# Editing a minibinder against a Streptomyces DUF6197 protein

The target is a DUF6197 family protein from Streptomyces, or possibly one domain of it. Its binding site is a group of helices and neighbouring loops, where acidic side chains lie among aromatic and aliphatic ones.

Target sequence: MTALLARPSAADTTRGATALVAAADLLEQEEWHPFRNPLMDAIDRAVGYVPGKGGLKAENTTLAAWDLLCLHLGCEWAGDWERQSGRTQVEVLSALRGAAKAVRG

Starting binder, 90 residues: HLSKEEQKKLHLKKLLYDWFEKAWIAVKYAKAAGEDDAAKKIVAEWAPIILGEVKPGNHDSVLEILRKILNLEIKSNKELFKLIDDMVDQ

Backbone model:
């Protein structure tokens, strides 16, 4: 699976990075679980993206955030990464926040 | 370097990966709990969302993937994503 769209807009990338931090905050408060409270759903909720009802802005933002996270982790799909045996909440929160920080420098 | 058309395909694939995977995982949990009616409802709720994003020519493929999900025939997300890729790339 290809990791990124060729050139997401700077605005989508900035909003994506913000969404990653917000998703980390949600999971820290709610407790992360790879199946019951997965990180990719938390990103969608942080963006306000709802499949089938989301506007283009929310859709582009959540896709940018997913791509930023996958790029940071060096993986094709963060869902696989978070479901790996032994994955911990500390690692998930660090990945989300680290991906956001990599964008901002 | 991706063309505009390749970018649109990739965009669609990522949405479908997410939507089909959510359906697949939710069905697996429902079936593990012995809740066959809940599994059917999950598929029924995702179907119009997914069908609304694909060409009519791909609708049979969407329904076949959902049937495989409901019947627990898909063993990994890699297998699922390949089915999606094959559908979109046709």
């Amino acid at each position: 699976m290809t990791a990124l769209l060729a050139r997401p807009s700077a605005a989508d990338t900035t909003r994506g990075a913000t969404a990653l931090v917000a998703a980390a905050d949600l999971l820290e408060q709610e407790e992360w679980h790879p199946f019951r409270n997965p990180l990719m759903d938390a990103i969608d909720r942080a963006v306000g993206y709802v499949p089938g009802k989301g506007g283009l802005k929310a859709e582009n933002t959540t896709l940018a955030a997913w791509d930023l996270l996958c790029l940071h982790l060096g993986c094709e799909w963060a869902g696989d990464w978070e479901r790996q045996s032994g994955r911990t909440q500390v690692e998930v929160l660090s990945a989300l926040r680290g991906a956001a920080k990599a964008v901002r420098g | 370097h991706l063309s505009k058309e390749e970018q649109k395909k990739l965009h669609l694939k990522k949405l479908l990966y997410d939507w089909f995977e959510k359906a697949w995982i939710a069905v697996k949990y429902a079936k593990a709990a012995g809740e066959d009616d809940a599994a059917k409802k999950i598929v029924a709720e995702w179907a119009p969302i997914i069908l609304g994003e694909v060409k009519p020519g791909n609708h049979d493929s969407v329904l076949e993937i959902l049937r495989k999900i409901l019947n627990l025939e898909i063993k990994s997300n890699k297998e699922l994503f390949k089915l999606i890729d094959d559908m979109v790339d046709q």

All structures and binding effects here come from computation, not experiment. The binder meets the site mainly through helix 1, with further contacts from helices 2 and 4. Each candidate carries edits to the baseline, the best binder so far, and is compared with it.

## The core of helix 1 and its flanking helices

The first candidate, K14L with I49V, seems to diminish predicted affinity sharply. In the baseline, binder K14 forms a salt bridge with target D67, lies against L63 and hydrogen-bonds to the A3 backbone, while binder I49 rests on target P51. The candidate has no reliable docked position. Leucine cannot pair with D67 and valine has less reach, so either edit could be responsible. Neither is kept.

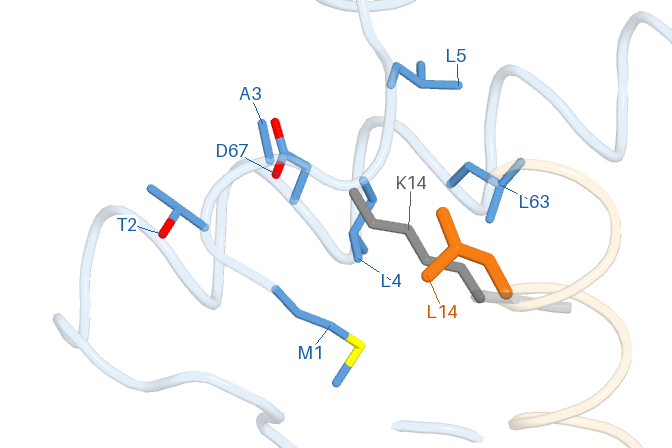
K14L beside target A3, L63 and D67, with the old side chain in gray, the new one in orange and target residues in blue. Here and below, any dashes link polar atoms that lie close in one sampled model; the text counts only contacts that most of the models share.

D18R with E21Y is, by prediction, a large improvement. Binder D18 sits close to target D44, and binder E21 close to target D80, each acid facing another. R18 instead forms a salt bridge with D44, hydrogen-bonds to T62 and packs against M40. Y21 gives up the glutamate's salt bridge to target R83, but lies on W77 and G79 and hydrogen-bonds to D80, R83 and the backbone of G79 and D80.

Replacing repulsion with complementary contacts probably explains the gain, though the edits' shares cannot be separated. Binder L10, I25 and Y29 also pick up target A6, R83 and R36, respectively. This candidate becomes the baseline.

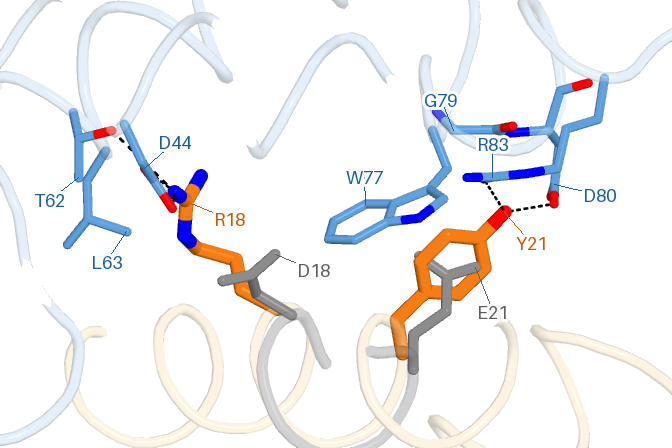
D18R and E21Y among target D44, T62, W77, G79, D80 and R83.

For H11N, L15M and R18G, the model expects binding to fall steeply. Binder H11 hydrogen-bonds to target E59, and binder L15 covers E59 and L63. The candidate yields no trustworthy complex. Glycine removes the side chain that reaches target D44 and tends to destabilize helices, making it a plausible cause among the three.

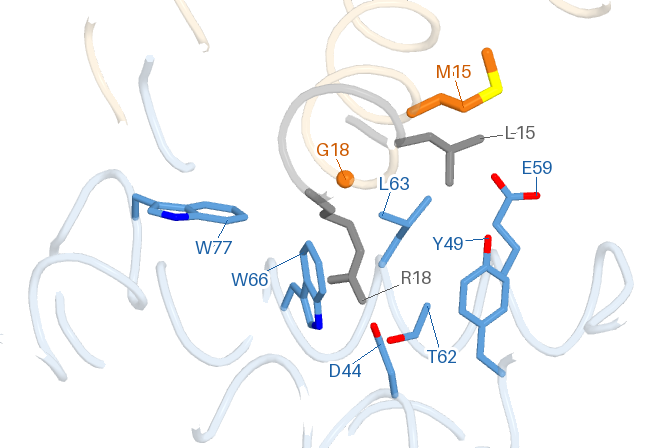
R18G and L15M near target D44, E59, T62 and L63.

Comparing L15H, Y21R and F81Y with the baseline, predicted binding strongly favors the baseline. Where the candidate docks is uncertain. Histidine puts a polar ring by target L63, arginine brings positive charge toward target R83, and tyrosine adds a hydroxyl where binder F81 meets target W77. Any of these could disturb the fit.

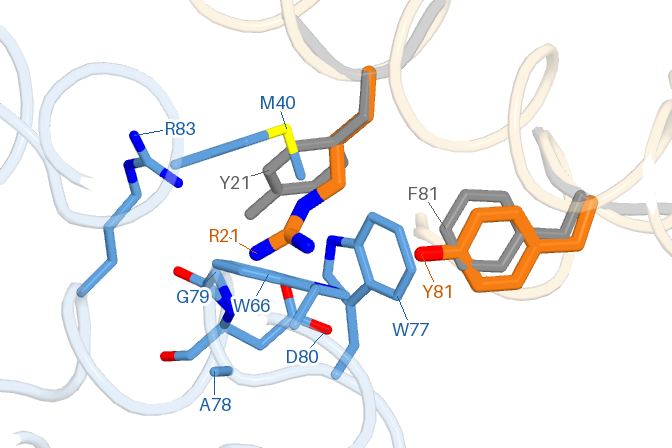
Y21R and F81Y near target W77, G79, D80 and R83, with the candidate overlaid on the baseline's pose.

## Along helix 1, from rim to centre

After L2V, K4I and Y29H, the modelled interface is plausibly about as stable as before. Binder L2 only grazes target A6, and neither V2 nor either residue at position 4 holds a steady contact. H29 keeps the tyrosine's packing on target F35 but loses R36, and binder W19 loses its hydrogen bond to target Y49. These contacts appear dispensable here. With no gain, the baseline stays.

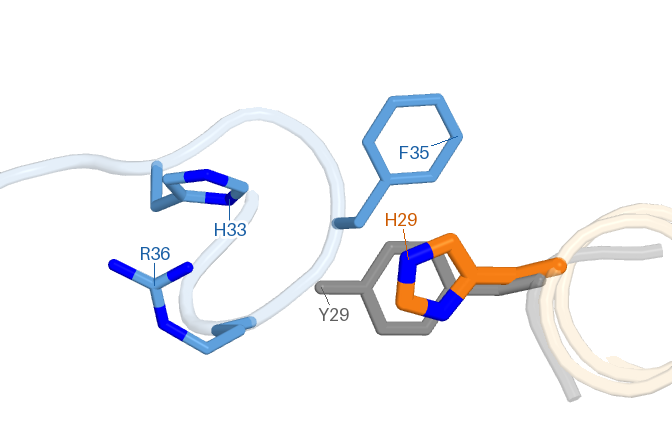
Y29H beside target H33, F35 and R36.

L10F with R18P seems to cut predicted affinity severely. The baseline uses L10 against target A6 and R18 against target M40, D44 and T62, while the candidate finds no dependable placement. Proline lacks both arginine's charge and the backbone NH needed in mid-helix, so it is the likelier culprit, although the bulkier F10 may contribute.

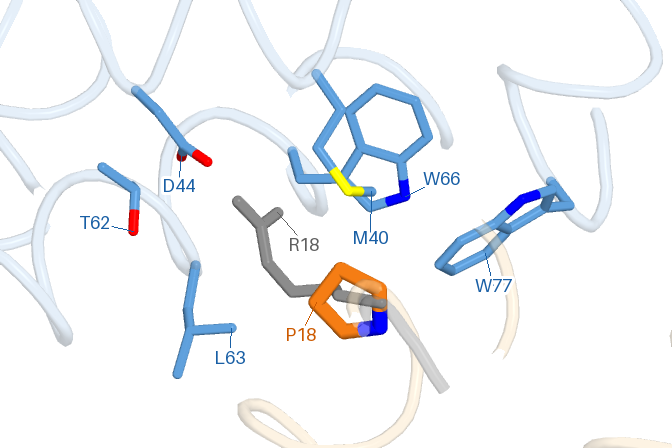
R18P near target M40, D44 and T62.

The forecast for R18W, Y21S and N77R is a major impairment. No convincing complex emerges. Tryptophan cannot form a salt bridge with target D44, and serine is probably too short to replace the tyrosine's contacts around target G79 and D80. Binder N77, which hydrogen-bonds to that same D80, changes too, so the loss has no single clear source.

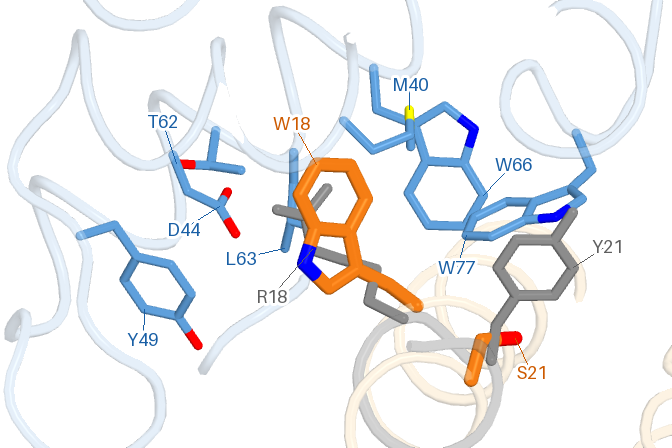
R18W and Y21S near target M40, D44, T62 and W77.

For H11V, Y21Q and K22R, the model expects a large drop in binding. Binder V11 touches target L4 and L5 but loses the histidine's hydrogen bond to E59. Q21 still meets target W77 but none of the tyrosine's hydrogen bonds survive, and binder W19 again loses its bond to target Y49. R22 preserves the lysine's packing on target M40 and salt bridges to D41 and D44, which points toward positions 11 and 21 as the trouble.

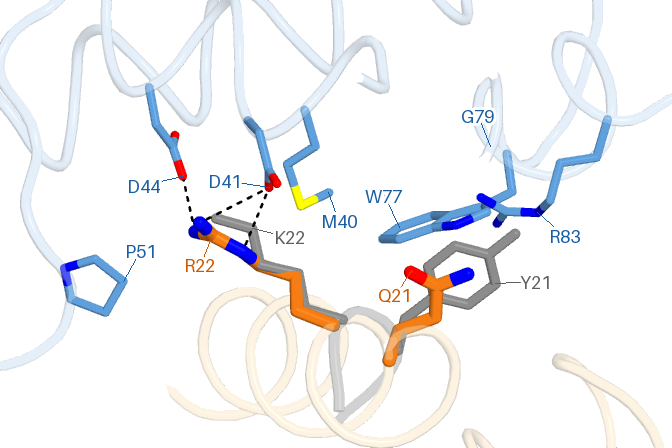
K22R and Y21Q among target M40, D41, D44, W77, G79 and R83.

## The target's helical face and W77

H11M with F81L against the baseline: a wide predicted advantage to the baseline. Binder M11 lies on target L63 without the hydrogen bond to E59. Binder L81 leaves target W77 and only brushes M1, while binder Y21 slips off target G79. New packing elsewhere, including binder K14 on target L5, apparently cannot make up for the lost polar and aromatic contacts.

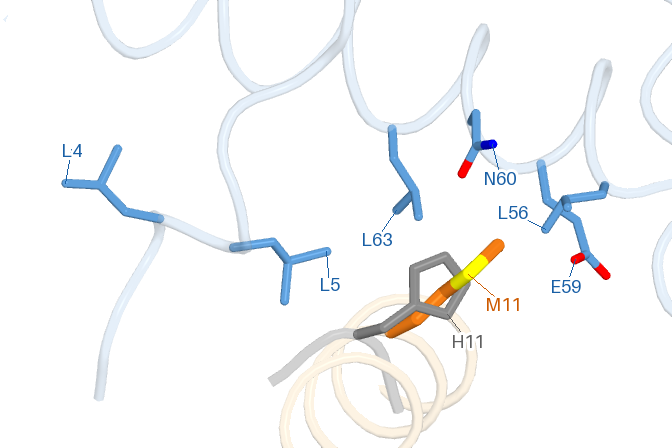
H11M near target L4, E59 and L63.

With R18L, K22Y and F81Y, the modelled interface is likely much less stable. The candidate's placement is unresolved. Binder R18 and K22 both pair with target D44, and K22 also with D41. Neutral replacements leave that acidic patch without either partner, a reasonable explanation, though F81Y could add its own cost.

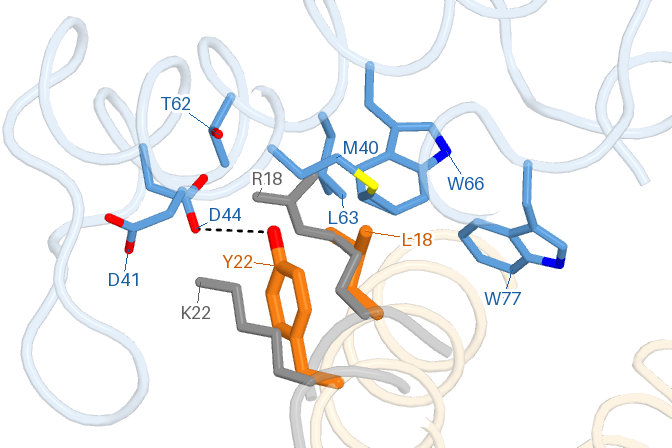
R18L and K22Y near target M40, D41, D44 and T62.

Q7R, K14R and L15Q seem to diminish affinity, a clear but more moderate predicted loss. Binder Q7 scarcely reaches target A6, and R7 has no stable partner. R14 retains target L63 and the D67 salt bridge, but not the lysine's hydrogen bond to the A6 backbone. Q15 trades leucine's packing on target E59 and L63 for a hydrogen bond to E59, perhaps a poor exchange. Binder L10 also leaves target A6, and binder K28 comes near the like-charged target R83.

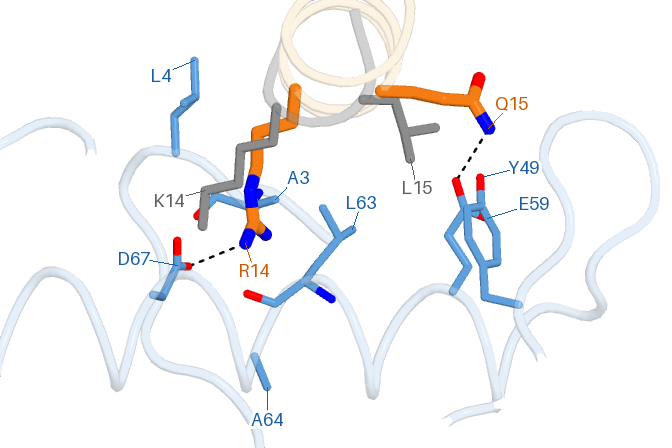
K14R and L15Q near target E59, L63 and D67.

L15F, R18H and F81Y amount to a severe impairment in the prediction. The model cannot settle on a complex. Phenylalanine may crowd the space binder L15 fills beside target L63, and histidine, shorter than arginine and mostly neutral, is a weak partner for target D44. The effect of F81Y is again entangled with the others.

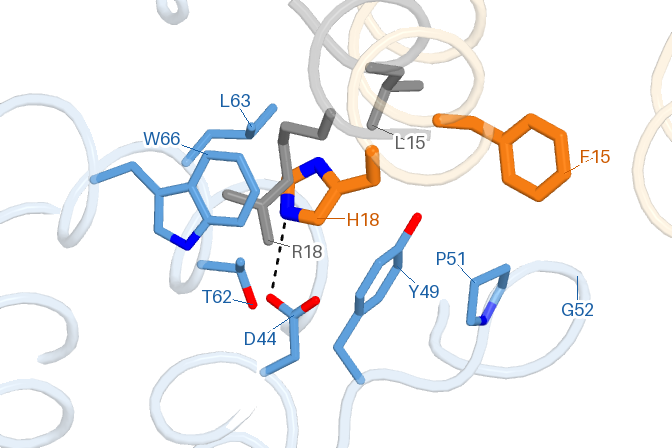
R18H and L15F near target D44, T62 and L63.

## Helix 4 and the edges of the site

For K28E, A38L and N77S, the model expects binding to rise clearly. Binder positions 28 and 38 have no steady target contact before or after. Binder S77 keeps the asparagine's hydrogen bond to target D80 but no longer packs against it. The contacts do not explain the gain. E28 might suit the nearby target R83 better than lysine, and L38 might firm up helix 2, but both ideas are speculative. All three edits enter the baseline.

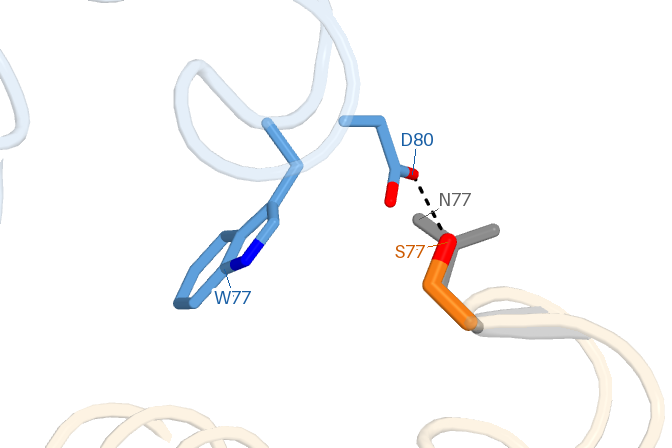
Binder N77S beside target W77 and D80.

Between I49M with F81Y and the new baseline, predicted binding lies heavily with the baseline. Binder M49 still rests on target P51. Y81 keeps target W77 and adds a hydrogen bond to it, but both it and binder Y17 lose target M1. The hydroxyl may disrupt a hydrophobic cluster, although I49M cannot be cleared. An added hydrogen bond need not mean a better interface.

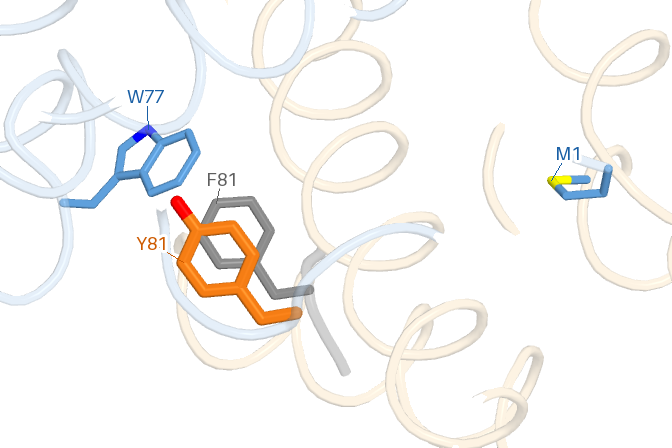
F81Y beside target M1 and W77.

The modelled interface after K14R and Y29E is plausibly as stable as before. R14 reproduces the lysine's contacts with target L63 and D67. E29 stays on target F35 and exchanges R36 for a salt bridge with R83, while binder I25 loses F35. Preserved charge at 14 and a trade at the rim fit the even result. The baseline is unchanged.

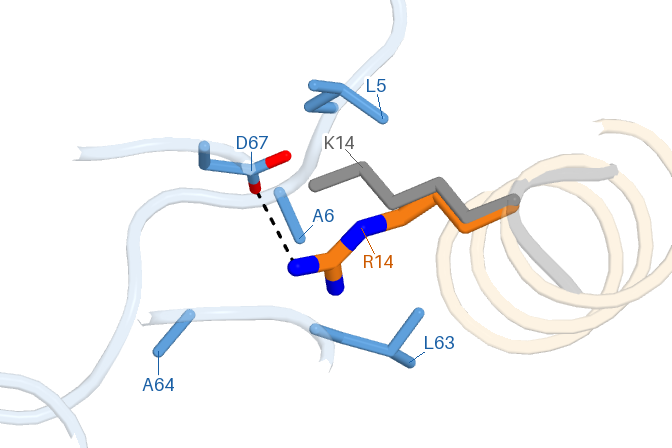
K14R near target L63 and D67.

L10Q with K22Q seems to leave predicted affinity intact. Binder Q10 loses target A6 and only skims L5. Q22 keeps target M40 but gives up the salt bridges to D41 and D44, while binder R18 and Y29 gain target L63 and H33, respectively. With R18 still present, the charge at 22 appears expendable. These edits are not carried forward.

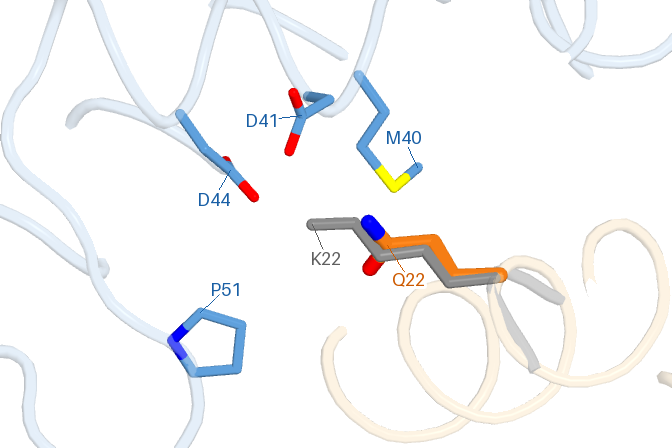
K22Q near target M40, D41 and D44.

## The interface as a whole

The best design carries D18R, E21Y, K28E, A38L and N77S. Its modelled interface is confident, and its predicted binding is far better than the starting binder's.

Final sequence: HLSKEEQKKLHLKKLLYRWFYKAWIAVEYAKAAGEDDLAKKIVAEWAPIILGEVKPGNHDSVLEILRKILNLEIKSSKELFKLIDDMVDQ

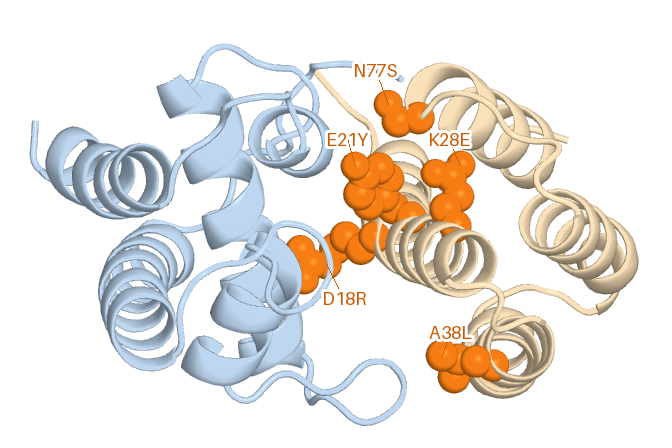
The final complex, with the target in pale blue, the binder in pale orange and side chains that differ from the start as orange spheres.

The predictions favor a binder whose helix 1 puts a long cation at position 18 against target D44, and a tyrosine at 21 that lies on target W77 and hydrogen-bonds around G79, D80 and R83. They also favor histidine at 11 for target E59, lysine or arginine at 14 for target D67, leucine at 15 over target L63, and phenylalanine at 81 against target M1 and W77. Binder W19, W46 and I49 cover target P51 in the final model. Because edits always come in groups, these preferences are inferences.

Binder positions 2, 4, 10 and 29 look more forgiving, as does 22 when changed to glutamine. The predictions argue against acids facing target D44 or D80, glycine or proline in the middle of helix 1, and trading away the hydrophobic packing on target L63 or M1 for an extra hydrogen bond.